The target is the epoxide hydrolase EphG from Mycobacteriales.

Target sequence: MTELTQTSTDNIRTVEGFLSALQDADYEAANAALDDHLVYQNVGLPTIRGRSRAMRLFRQMDGRMGFEVKIHRAAADGAAVLTERTDALILGPLRIQFWVCGVFEVHDGRITLWRDYFDFYDMTKALLRGVAGAVIPALKARM

Starting minibinder: SPEMMKLLKELLTIFLETASDKDRSDTLNFLIMFKGANPELYEFAKRMKKKYGVPPSFFDEDDN

Structure prediction before any mutation:
């Protein structure tokens, strides 16, 4: 019981540390948290396989698209870490903020799976809200 | 919905007209990523990249 609780807590901390590293553009720390054979999935988009390929994507975003994350809830079930988050993608004056549920798997302190579920219709609304807020101030604060 | 997409394209057009070259490039290169998820938005982004002379990025994969 205590051992399982501590492993689950460590896995949650690994995931939180990884997401924080991406938010801070600390790619050395982000890379260190990932397994060589990482599977990175955004459901509905092509799967990215391999730590090197995923990190190349993240590094290409540096200076172009900011990433912010707020974790509302996290729970572990063995190697799996489930997260409920609000993520934001920042493109200059555009802020694209949306709900995400994600599943991570952690093995030996390294992330082997990162799968995000988000709704494309909701993402389109988030984009609309972001653009509206950038060009029409009266549309800010829409719920 | 067709109304939401029309509004989104209209607002994007306004945003892009006054955006810096960097903001145009970053925004349009982001929208290219919607190819499989929102083909209408993807085609809009391609047309705008041509209009503003935005060079291909890694997400502009002709391979797809």
């Amino acid at each position: 019981m205590t051992e399982l609780t501590q492993t689950s807590t460590d896995n949650i901390r690994t995931v939180e540390g990884f997401l924080s590293a991406l938010q801070d553009a600390d790619y050395e720390a982000a890379n260190a948290a990932l397994d060589d054979h990482l599977v990175y999935q955004n459901v509905g988009l092509p799967t990215i396989r391999g730590r090197s390929r995923a990190m190349r994507l993240f590094r290409q975003m540096d200076g172009r698209m900011g990433f912010e994350v707020k974790i509302h809830r996290a729970a572990a079930d063995g190697a799996a870490v489930l997260t409920e988050r609000t993520d934001a993608l920042i493109l200059g004056p555009l802020r694209i903020q949306f709900w995400v549920c994600g599943v991570f798997e952690v093995h030996d302190g390294r992330i082997t799976l990162w799968r995000d579920y988000f709704d494309f219709y909701d993402m389109t609304k988030a984009l609309l809200r972001g653009v509206a807020g950038a060009v029409i101030p009266a549309l800010k604060a829409r719920m | 919905s067709p109304e939401m997409m029309k509004l989104l394209k209209e607002l994007l057009t306004i945003f892009l007209e006054t955006a810096s070259d960097k903001d145009r490039s970053d925004t349009l290169n982001f929208l290219i990523m919607f190819k499989g998820a929102n083909p209408e938005l993807y085609e809009f982004a391609k047309r705008m990249k041509k209009k503003y002379g935005v060079p291909p990025s890694f997400f502009d994969e002709d391979d797809n």

Every structure and outcome described here is a computed prediction, and none comes from a binding experiment.

Round 1 makes the binder mutation F30N, which the calculation strongly disfavors against the starting design, our first baseline. F30, on helix 2, nestles among the target's M65, L89, L91 and I96. With asparagine there, the binder can no longer be placed reliably. A small polar amide is probably a poor substitute for a large ring in such greasy surroundings.

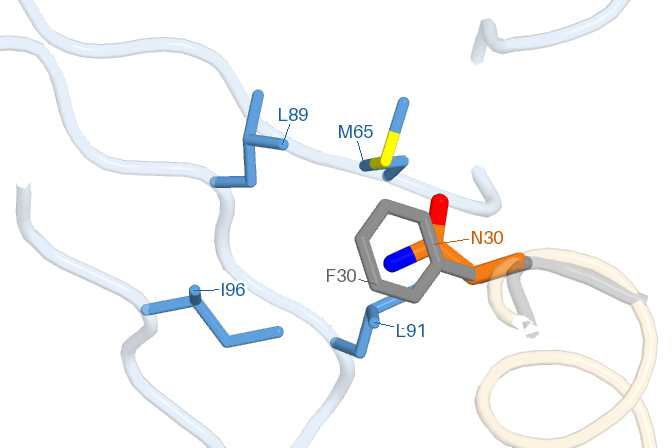
F30N, laid onto the earlier design's pose, with the old side chain in gray, the new one in orange and target residues M65, L89, L91 and I96 in blue. Throughout, dashed lines are the polar contacts of just the one model drawn; the description keeps to bonds found in a majority of the models.

Round 2 tries T27W/F59Y, and the pair is heavily disfavored. In the baseline, T27 on helix 2 rests against target L94, and the loop residue F59 lies on target L57 and M61. The variant has no dependable binding arrangement. Tryptophan may be too bulky, or the tyrosine hydroxyl may suit its nonpolar neighbors badly, but the two effects cannot be separated.

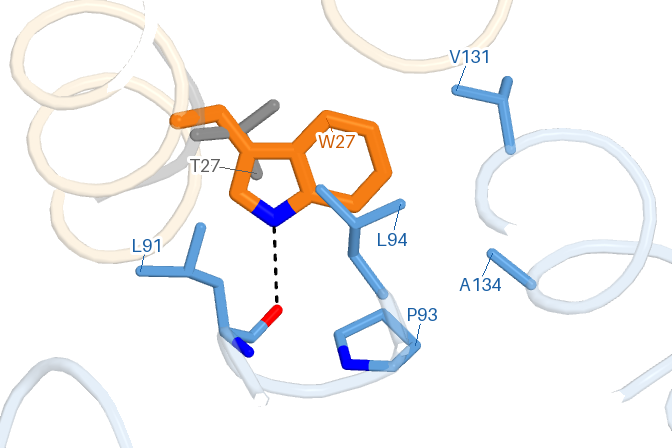
T27W with target L91, P93, L94, V131 and A134.

In round 3 the mutation is F30L. The calculation strongly disfavors it. Where phenylalanine meets target M65, L89, L91 and I96, leucine leaves the binder's position uncertain, just as asparagine does. Hydrophobicity alone therefore seems insufficient, and the size or flat shape of the ring probably matters.

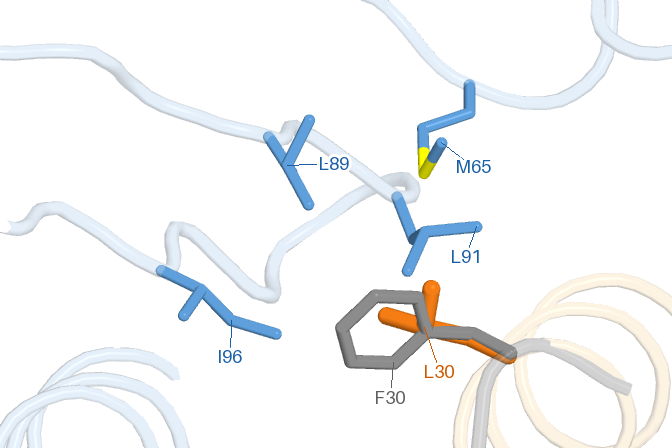
F30L among target M65, L89, L91 and I96.

Round 4 introduces S25Q on helix 2, and the calculation favors it. Neither serine nor glutamine touches the target consistently, so the contacts do not explain the gain. Glutamine is generally the better helix former and may steady the helix that carries F30. S25Q joins the baseline.

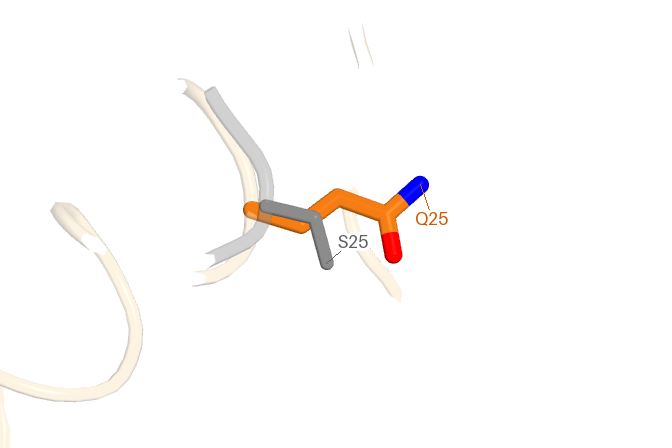
S25Q, with no target residue near enough to be drawn.

Round 5 combines two loop mutations, P56I/F58E, and is disfavored by a wide margin. Position 56 makes no lasting contact before or after, whereas F58 lies against target L57 and Q60, and glutamate gives up that packing. Losing the ring is a plausible cause, although removing proline could also loosen the loop.

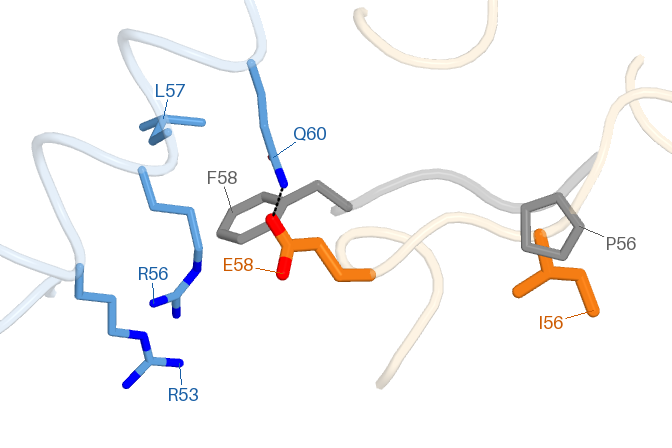
P56I/F58E with target R53, R56, L57 and Q60.

L41E, on helix 3, is the mutation of round 6, and it is strongly disfavored. Leucine's contact with target L127 is exchanged for a hydrogen bond to target T124, and binder F15 loses touch with target L94. The new bond apparently cannot repay the lost packing and the cost of placing a charge beside a nonpolar surface.

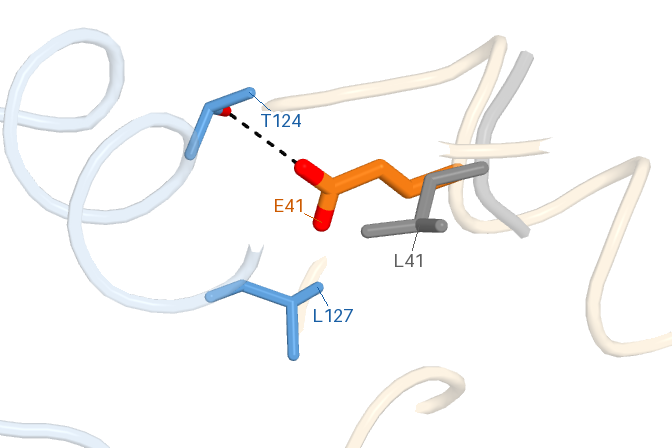
L41E beside target T124 and L127.

Round 7 tests L12R on helix 1. The calculation disfavors this heavily. L12 sits against target V131, and with arginine no trustworthy complex emerges. A long, charged side chain is likely a poor partner for valine.

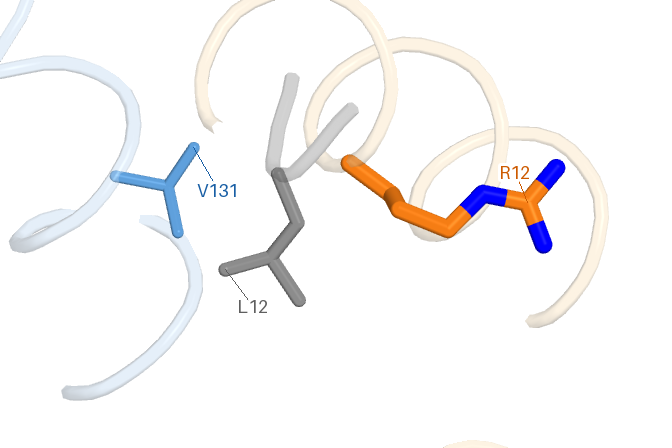
L12R next to target V131.

Round 8 makes L11A, also on helix 1, and the result is disfavored. Leucine spans target V131 and A132, while alanine reaches only V131. Binder I14 also loses target V135, and binder L41 loses target L127. Binder D23 now meets target P93 and binder D26 forms a salt bridge with target R64, but these gains do not seem to offset the thinner hydrophobic packing.

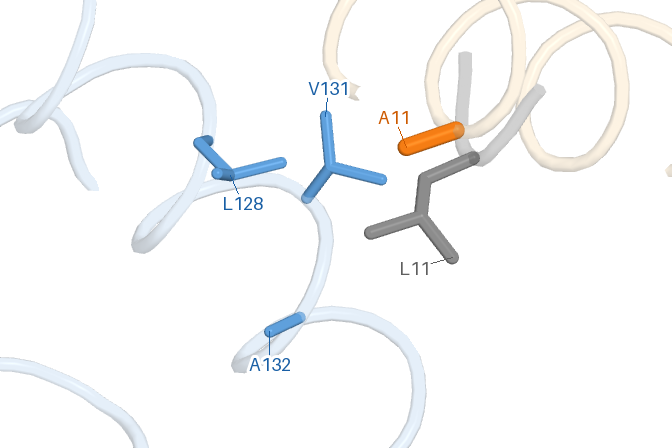
L11A with target L128, V131 and A132.

In round 9, F15L/F58D is strongly disfavored by the calculation. F15 on helix 1 covers target P93, L94, A134 and V135, and F58 covers target L57 and Q60. With both rings gone, the prediction cannot settle on a placement. Either mutation, or both, could be responsible.

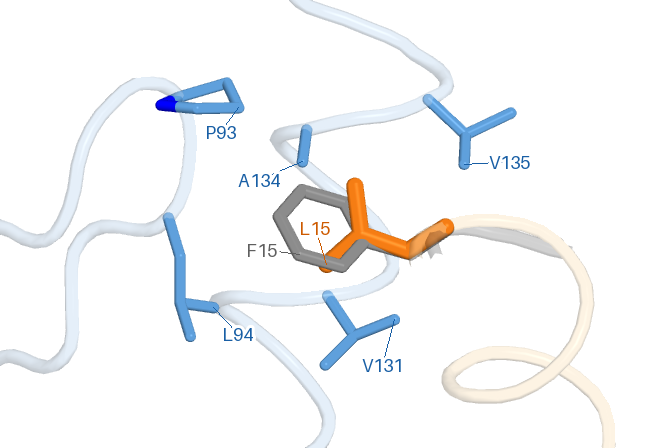
F15L with target P93, L94, V131, A134 and V135.

Round 10 brings L7P/D23A, which is greatly disfavored. L7 on helix 1 presses on target L128, which proline only grazes. D23 on helix 2 merely brushes target G92 and P93, and alanine still brushes P93. Binder S1 gains contact with target Y121. Proline lacks the backbone NH that a helix needs, making it the likelier culprit, though it is not tested alone.

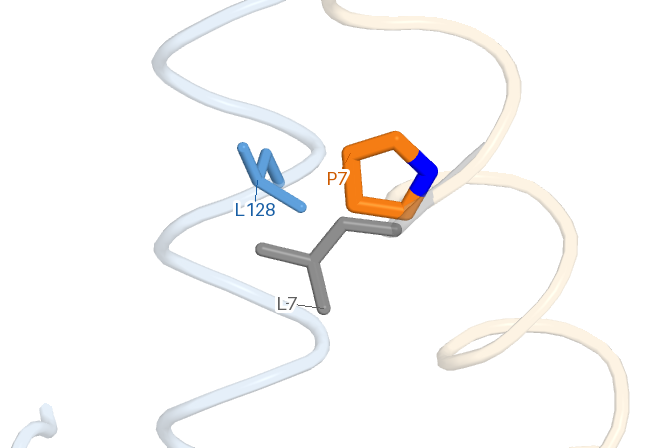
L7P beside target L128.

Round 11 tries F15M, and the calculation strongly disfavors it. Methionine keeps target L94 and A134 and picks up V131, but lets go of P93 and V135. The neighboring binder residue I14 loses V135 too. A flexible chain seems unable to cover this patch as the broad, rigid ring does.

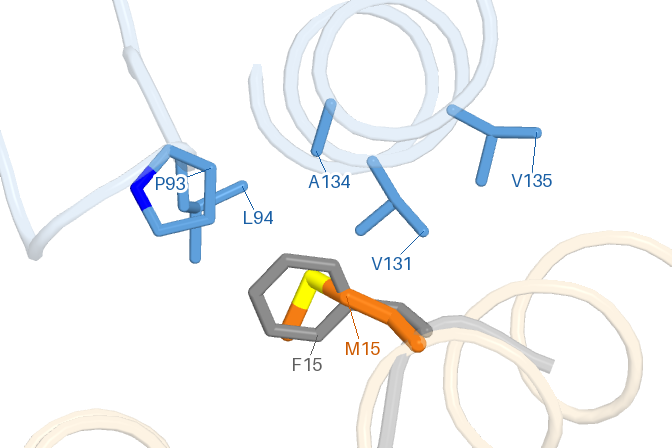
F15M with target P93, L94, V131, A134 and V135.

Round 12 tries A37M on helix 2, which is favored. Alanine touches only target F120, whereas methionine extends to L45 and F118 as well. The longer side chain probably fills hydrophobic space that alanine leaves empty, and its sulfur is a good general partner for aromatic rings. The baseline now carries S25Q/A37M.

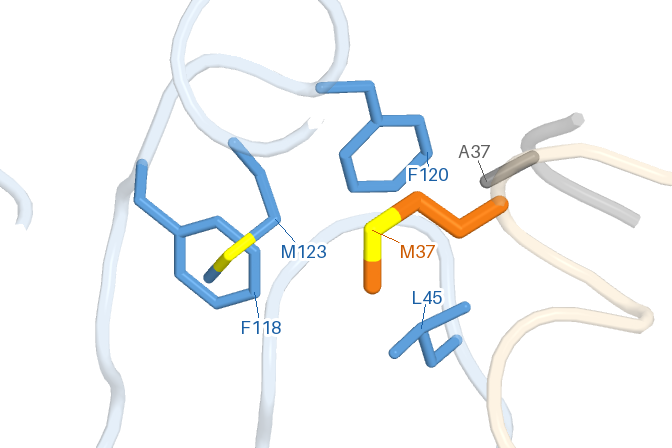
A37M with target L45, F118, F120 and M123.

Round 13 places M4L in helix 1. It is heavily disfavored. Methionine lies along target Y121, T124 and K125, and leucine no longer reaches K125. Elsewhere, binder L11 leaves target A132, binder L41 leaves target L127, and binder N38 loses its hydrogen bond to target T124. The shorter, branched side chain may alter how the whole binder seats.

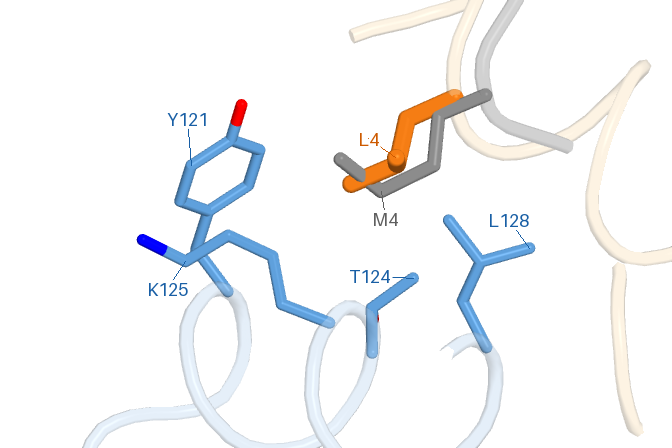
M4L with target Y121, T124, K125 and L128.

For round 14 the mutations are S1G/N29D, and the calculation favors them. Position 1 only skims target Y121 in either form. N29 on helix 2 has no regular partner, but aspartate lies against target R64 and forms a salt bridge with it. Binder M4 also gains target L128. The charge pairing is the most visible explanation, though neither mutation is isolated. Both enter the baseline.

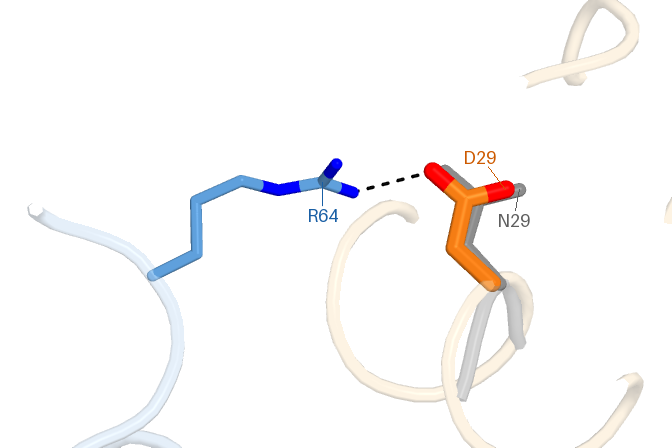
N29D beside target R64.

Round 15, L7A/N38S, is disfavored. Alanine hardly reaches target L128, the partner of L7, and at loop position 38 serine contacts target F120 in place of the hydrogen bond to T124. Binder L11 gains target L128 and V131, and binder D23 gains target P93, while binder M4 and L41 lose target L128 and L127 respectively. Both the lost packing and the lost hydrogen bond may contribute.

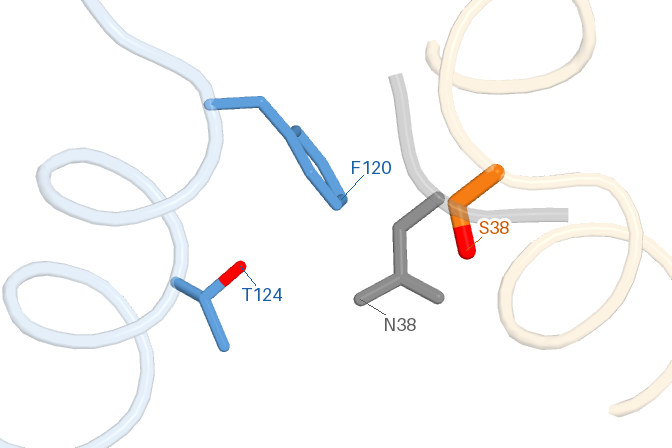
N38S with target F120 and T124.

Round 16 tests M4L/E10K, both on helix 1, and the calculation disfavors the combination. Position 10 has no stable target contact with either charge. Leucine at position 4 retains target Y121 and T124 but drops K125 and L128. Binder L11 shifts from target A132 to L128 and V131, and binder I14 loses target V135. This again suggests that methionine's reach matters. The setback is smaller than in round 13, but the baseline differs, so E10K cannot be credited.

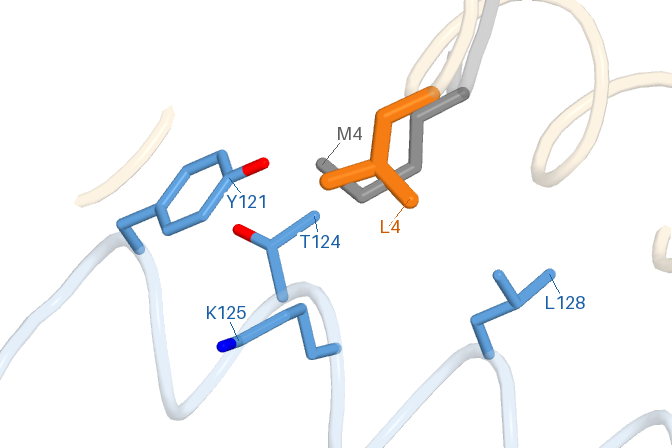
M4L alongside target Y121, T124, K125 and L128.

Round 17 applies L11A to the current baseline, where it is disfavored. Leucine's contact with target A132 gives way to an alanine contact with V131. Binder M4 loses target L128, binder I14 loses target V135, and binder N38 trades its hydrogen bond to target T124 for contact with F120. As in round 8, leucine appears to help hold its neighbors in place.

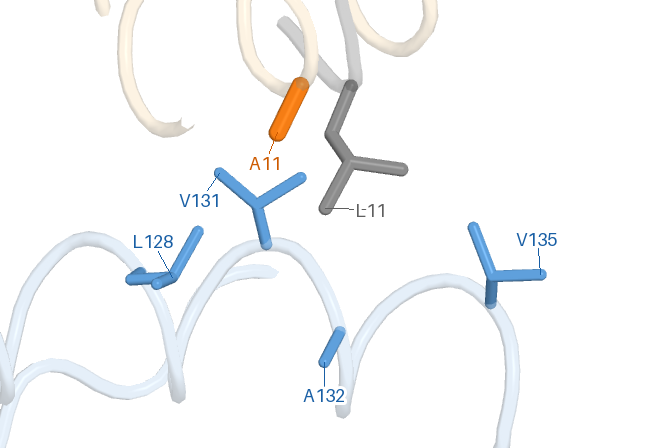
L11A with target L128, V131, A132 and V135.

The best design is the one from round 14, carrying S1G/S25Q/N29D/A37M. The calculation strongly favors it over the start and predicts its interface with confidence.

Final sequence: GPEMMKLLKELLTIFLETASDKDRQDTLDFLIMFKGMNPELYEFAKRMKKKYGVPPSFFDEDDN

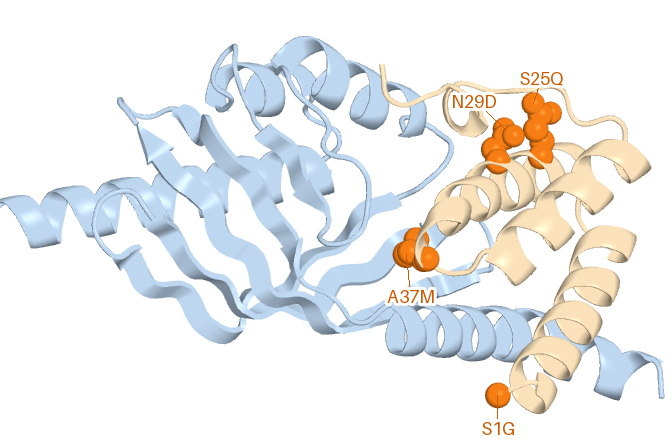
The final complex, with the target in pale blue, the binder in pale orange and the side chains that differ from the start as orange spheres.

Against EphG, the predictions favor a broad hydrophobic face with closely fitted side chains. The clearest anchors are the binder's phenylalanines: F30 on target M65, L89, L91 and I96, and F15 on target P93, L94, A134 and V135. Along helix 1, the long M4 and the leucines L11 and L12 are preferred against the target's helical stretch from Y121 to A132, as is L41 from helix 3. Binder L8, I14, L31 and F34 extend this face but are untested, while L7, T27, N38, F58 and F59 are changed only in pairs, all disfavored.

The predictions also favor methionine over alanine at position 37, reaching target L45, F118 and F120, and glutamine at position 25, outside the interface. An acidic residue at position 29, joining D26 against target R64, probably helps too. The changes to avoid are smaller or more flexible replacements for the aromatic anchors, shorter side chains at positions 4 and 11, charges at the nonpolar positions 12 and 41, and most likely proline within helix 1.